A helical minibinder against an OmpR/PhoB-type domain

A cysteine, sitting in a loop just ahead of an arginine-rich helix, marked one end of the site discussed here. The target was an OmpR/PhoB-type domain-containing protein from an Actinomycetota bacterium, and the binder was a 75-residue miniprotein. Every structure and outcome that follows came from computational prediction, and none was measured.

Target sequence: MTGPRHGLTVTETAVLEVLRRCAGRVVGRATINREAGLDHCTERRCDSAIVSLRRVLGPDSIITVRRRGWMLTGAGAELAGELFGPRPAGADAPR

Starting binder: QLSPKSKKEALEILDDFFDPIFDALIDMLNRLLELMEAGEARNSRQLNRLFDILLKIYNIVDEIYEEAKKEIRNQ

The cysteine was the target's C41, next to T42. The helix beyond carried R44 and R45 at one end, S48 and V51 in the middle, and R54 and R55 at the other end, followed by a loop bearing P59. The binder met this surface with two helices. Each variant was compared with the parent, meaning the best design up to that point.

Variant 1. F22Y/M36D/Y58N/D62H ranked lower than the starting design. In the parent, F22 had rested against the target's R44, Y58 against S48, and D62 had hydrogen-bonded to T42, while M36 only grazed R55. The variant could not be placed with confidence, so no single replacement could be blamed.

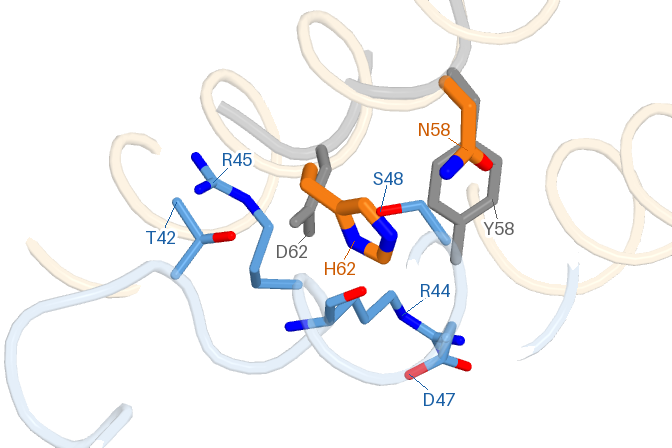
D62H and Y58N are overlaid on the parent's pose near target T42, R44, R45, D47 and S48, with old side chains gray, new ones orange and target residues blue. Dashes in these pictures mark polar contacts in a single prediction; a bond that most other predictions lack is treated as absent in the text.

Variant 2. With L55N/Y58F/D62E/Y65H, predicted affinity increased greatly. On the binder's second helix, Y58 had packed only against the target's S48, but F58 also lay against T42, R44 and R45. E62, a methylene longer than the aspartate that had hydrogen-bonded to T42, packed against C41 and T42, bonded to the T42 backbone and formed a salt bridge with R45. N55 gave up the leucine's contact with S48, and position 65 made no steady contact either way. Elsewhere, binder N59 gained a hydrogen bond to R45, while L29 and N30 lost their hold on V51 and R54. Positions 58 and 62 looked most important, although the credit belonged to the set, which became the parent.

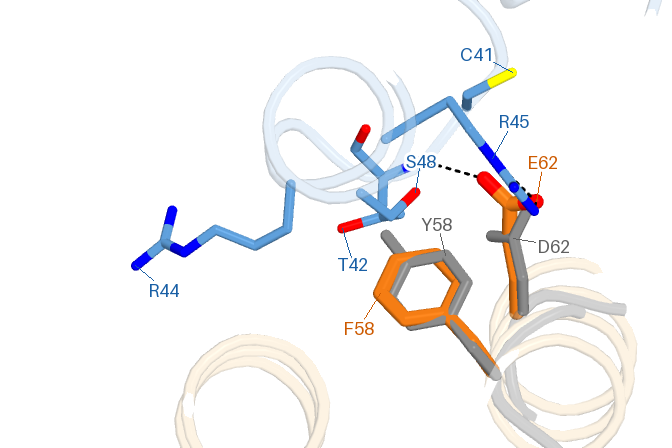
Y58F and D62E are shown near target C41, T42, R44, R45 and S48, with the old binder overlaid on the new pose.

Variant 3. L33P was strongly disfavored by the calculation. L33, in the first helix, had covered the target's V51, R54 and R55, and without it no reliable pose emerged. Proline lacks both leucine's reach and a backbone amide hydrogen, so it probably cost packing and disturbed the helix.

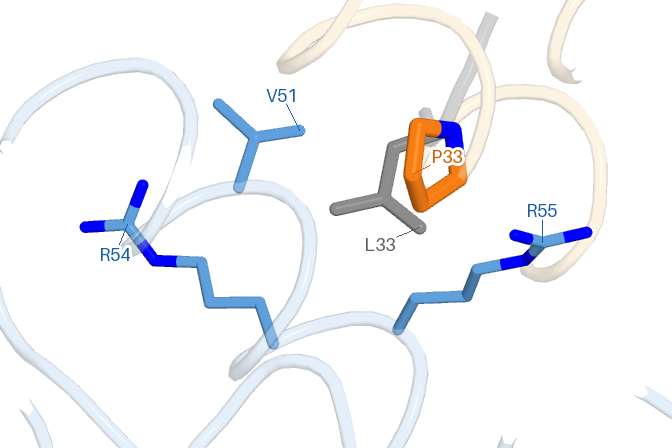
L33P is overlaid on the parent's pose beside target V51, R54 and R55.

Variant 4. F58N/E62R ranked far lower. It removed both the ring lying across the target's T42, R44, R45 and S48 and the carboxylate paired with R45, and the binder's placement became uncertain. A small amide covers little surface, and an arginine would be expected to repel R45, but the two effects were not separated.

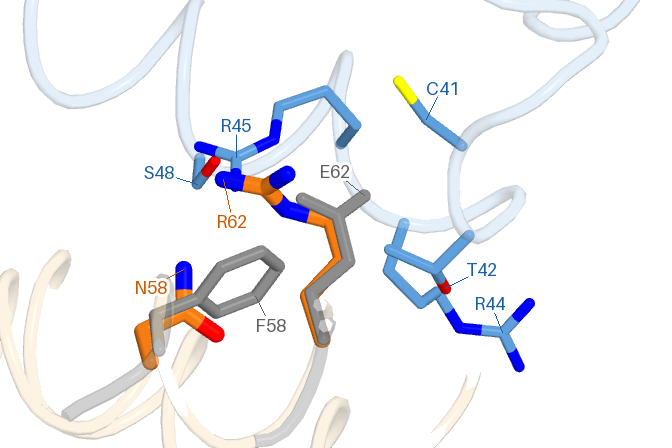
E62R and F58N are overlaid on the parent's pose near target C41, T42, R44, R45 and S48.

Variant 5. E37Q/E66D left the ranking about where it was. Q37 kept the glutamate's contact with the target's P59 and added a hydrogen bond to the R54 backbone. D66 only brushed H40, where E66 had brushed H40, C41 and T42. The extra bond brought no evident net benefit, and the parent was retained.

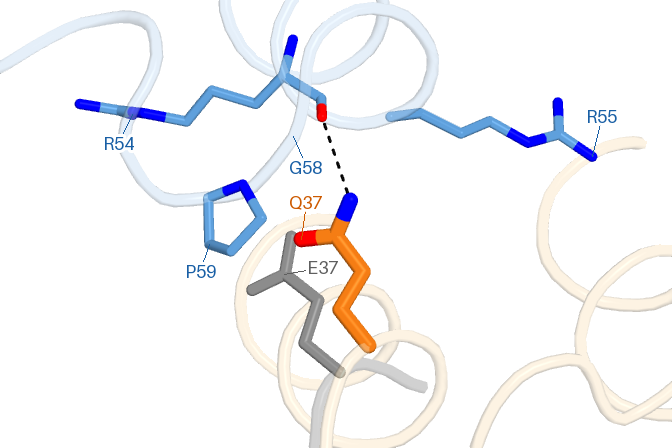
E37Q is shown beside target R54, R55, G58 and P59.

Variant 6. Under I26F, the modelled interface deteriorated sharply. I26, in the first helix, had fitted against the target's R44 and D47, and the variant yielded no trustworthy pose. Both side chains are hydrophobic, so the likely problem was a rigid ring too large for the space.

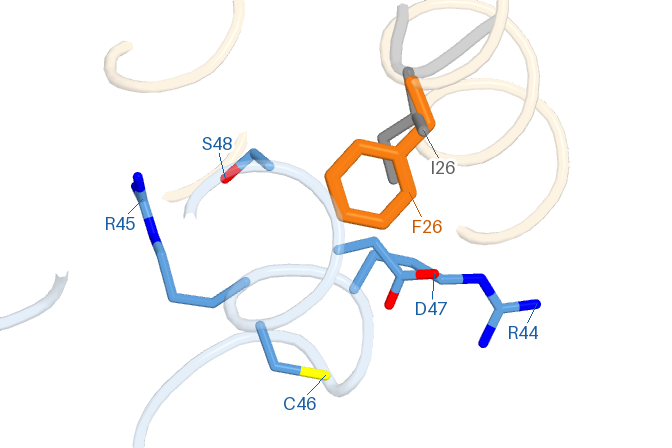
I26F is overlaid on the parent's pose near target R44, R45, C46, D47 and S48.

Variant 7. E37V made no appreciable difference to predicted affinity. Valine packed against the target's P59 as glutamate had, and binder M36 now leaned on R55. This edge position apparently did not need its charge. The parent stayed.

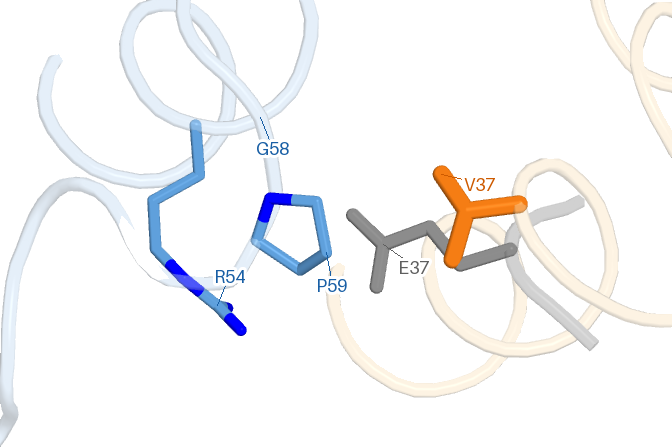
E37V is shown beside target R54, G58 and P59.

Variant 8. E62Q was disfavored by the calculation. Glutamine still hydrogen-bonded to the target's T42 and packed against T42 and R44, but the R45 salt bridge and C41 contact were gone. The first helix gained contacts with V51 and R54 while losing others with T42 and R44. Since the two side chains are nearly the same size, the result pointed to the value of the negative charge.

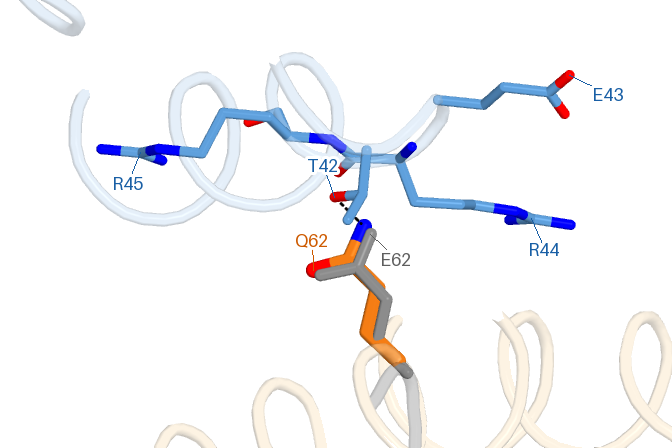
E62Q is shown near target T42, E43, R44 and R45, with the old binder overlaid on the new pose.

Variant 9. F51D lowered predicted affinity steeply. The binder's F51, in the second helix, had packed against the target's V51 and R55, and the aspartate version found no dependable pose. A nearby arginine might seem to invite an acid, but this spot appeared to need nonpolar cover for the valine and the arginine's hydrocarbon stem.

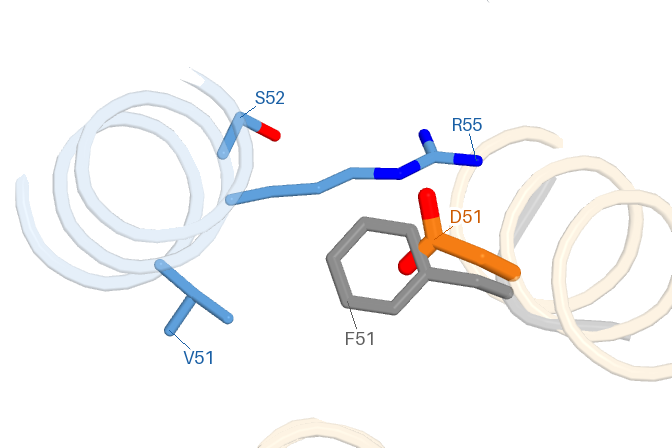
F51D is overlaid on the parent's pose beside target V51, S52 and R55.

Variant 10. L33E ranked far below the parent. The leucine's packing against the target's V51, R54 and R55 gave way to an uncertain placement. Unlike proline, glutamate suits a helix, so the two results together suggested that leucine's hydrophobic bulk itself mattered.

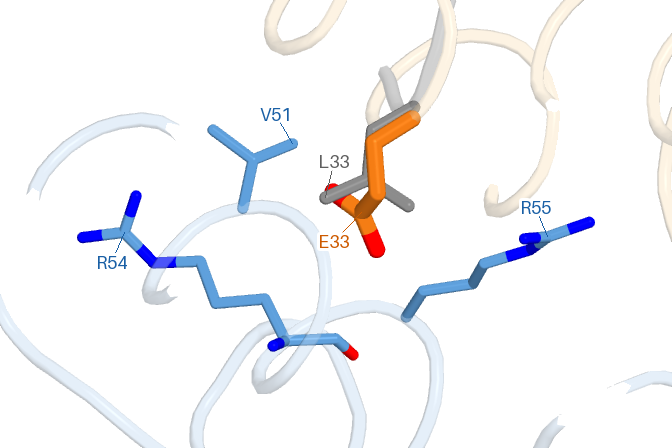
L33E is overlaid on the parent's pose beside target V51, R54 and R55.

Variant 11. With E66L, the modelled interface improved. E66, late in the second helix, had only skimmed the target's H40, C41 and T42, whereas leucine settled against C41. Cysteine's weakly polar side chain plausibly suited a hydrocarbon neighbor better than a carboxylate. Binder D52 also gained a salt bridge to the target's R5, and L66 was carried forward.

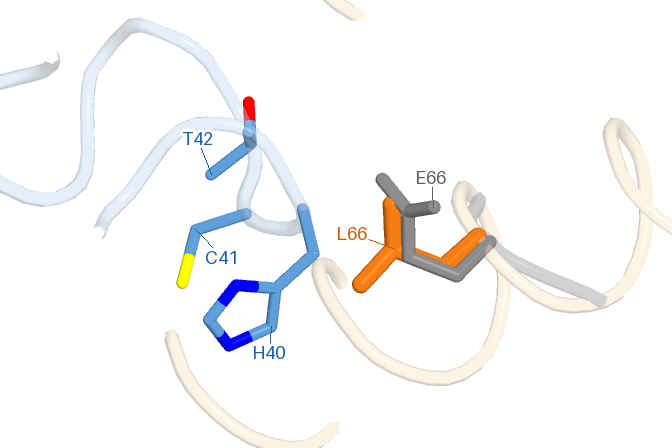
E66L is shown beside target H40, C41 and T42.

Variant 12. E62Y caused a large decrease in predicted affinity. Tyrosine hydrogen-bonded to the target's T42 and R45 and packed against both and R44, but it could not reproduce the glutamate's salt bridge. The pose shifted, and binder F22 lost its contact with T42. A bulky neutral ring seemed a poor substitute for the charge, however well connected it looked.

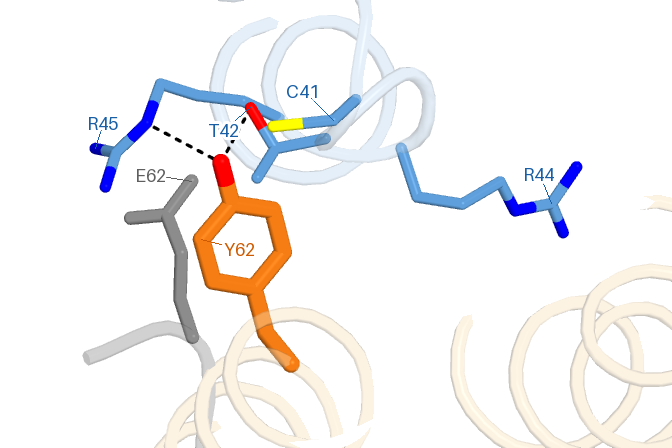
E62Y is shown near target C41, T42, R44 and R45.

Variant 13. D15N/N30E ranked higher. Both replacements lay in the first helix, where position 15 had no steady target contact before or after. N30 had hardly reached the target's V51 and R54, while the longer E30 packed against V51. The salt bridge from binder D52 to R5 disappeared, so it was evidently dispensable. The new packing may have helped, but neither replacement was tested alone, and both entered the parent.

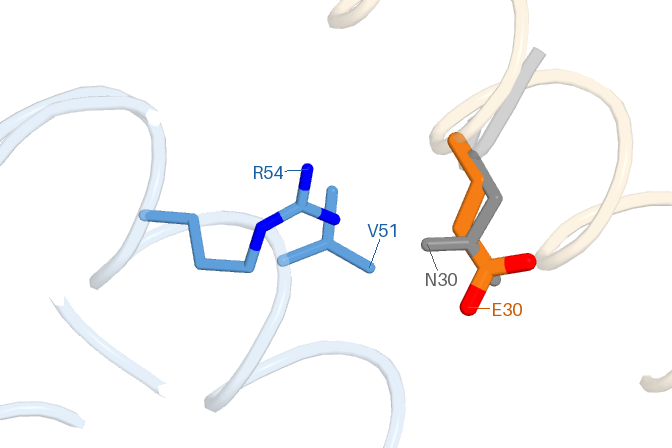
N30E is shown beside target V51 and R54.

Variant 14. The calculation heavily disfavored E62S. Serine scarcely reached the target's T42, forfeiting the C41 packing, the backbone hydrogen bond and the R45 salt bridge. Binder F58 also came away from T42 and R45. New salt bridges from binder D19 to R44 and E30 to R54 did not compensate, suggesting that E62 anchored its neighbors too.

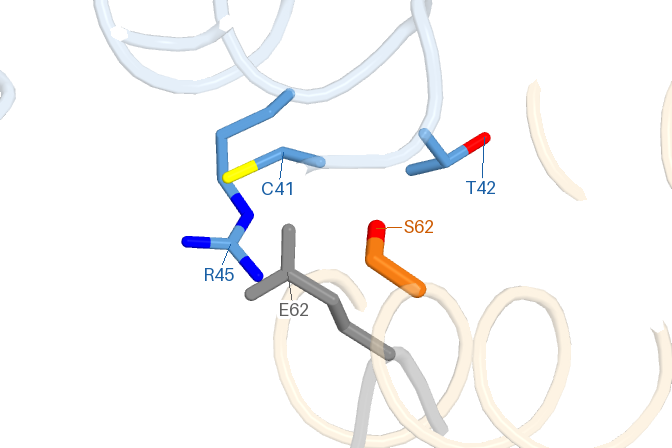
E62S is shown near target C41, T42 and R45.

Variant 15. F22W/D52E/N59W/H65T made the modelled interface deteriorate greatly. W22 kept the phenylalanine's contacts with the target's T42 and R44, but E52 lost the aspartate's salt bridge to R55. W59 and T65 merely packed against R45 and T42, respectively, where N59 and H65 had by now been making hydrogen bonds. Losing these polar links was a plausible cause, though the blame could not be apportioned.

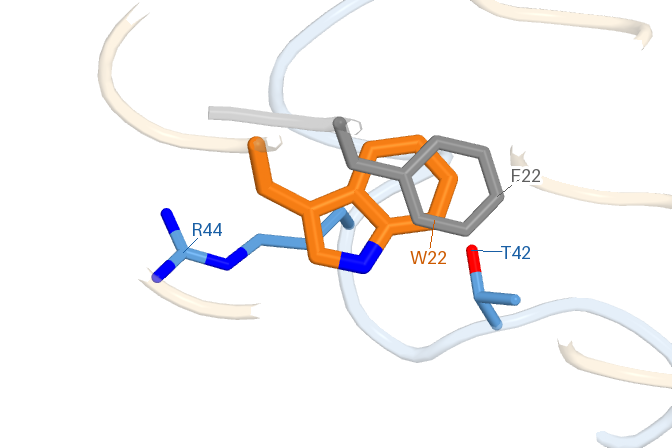
F22W is shown beside target T42 and R44.

Variant 16. D19N increased predicted affinity. D19, in the first helix, had paired with the target's R44 in the starting design but made only glancing contact in the parent, whereas N19 packed against it. Binder D23 supplied a salt bridge to R44 in this variant, so a second acid may have been unnecessary, although the contacts did not fully explain the gain. N19 was kept.

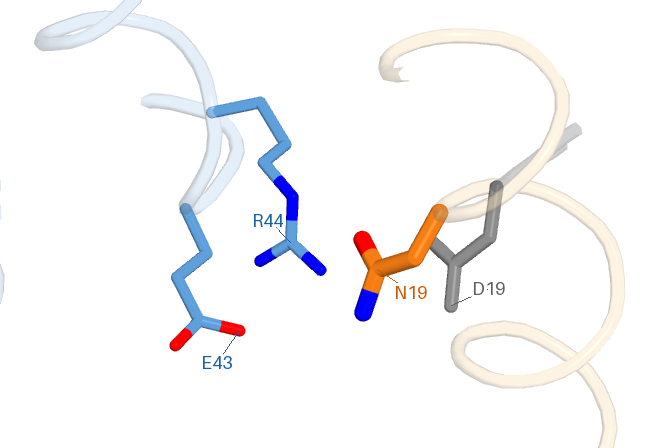
D19N is shown beside target E43 and R44.

That variant, carrying D15N/D19N/N30E/L55N/Y58F/D62E/Y65H/E66L, was the best overall. It ranked far above the start, and its interface was predicted with confidence.

Final binder: QLSPKSKKEALEILNDFFNPIFDALIDMLERLLELMEAGEARNSRQLNRLFDILNKIFNIVEEIHLEAKKEIRNQ

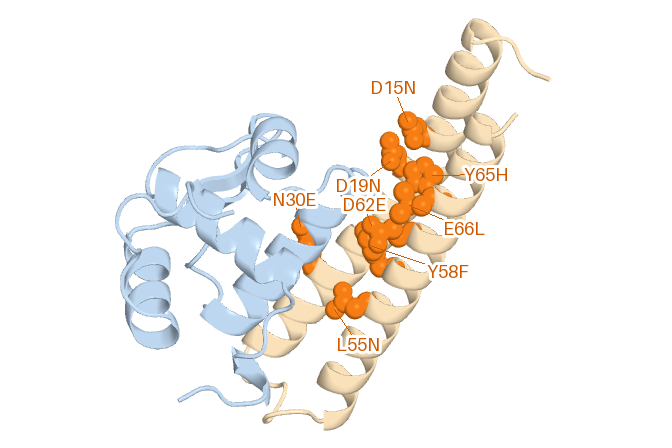
The whole final complex is shown with the target pale blue, the binder pale orange and the side chains that differ from the start as orange spheres.

The predictions favored a binder that held both ends of the target's helix. At the cysteine end, binder position 62 called for glutamate, long enough to reach the target's T42 backbone and charged to pair with R45. Beside it, the best design placed phenylalanine at 58, across R44 and R45, and leucine at 66, against C41. The calculation preferred isoleucine to a ring at 26, and neutral asparagine to aspartate at 19. At the other end, it favored hydrophobic L33 and F51 over the target's V51 and R55. Binder D23, D52, N59 and H65 added polar links, though none was tested alone, and position 37 was tolerant.

The changes to avoid, according to these predictions, were a neutral side chain at 62, extra bulk at 26, proline at 33, and acids at 33 or 51. Arginine-rich as this site was, it rewarded a well-placed carboxylate surrounded by close packing more than added negative charge.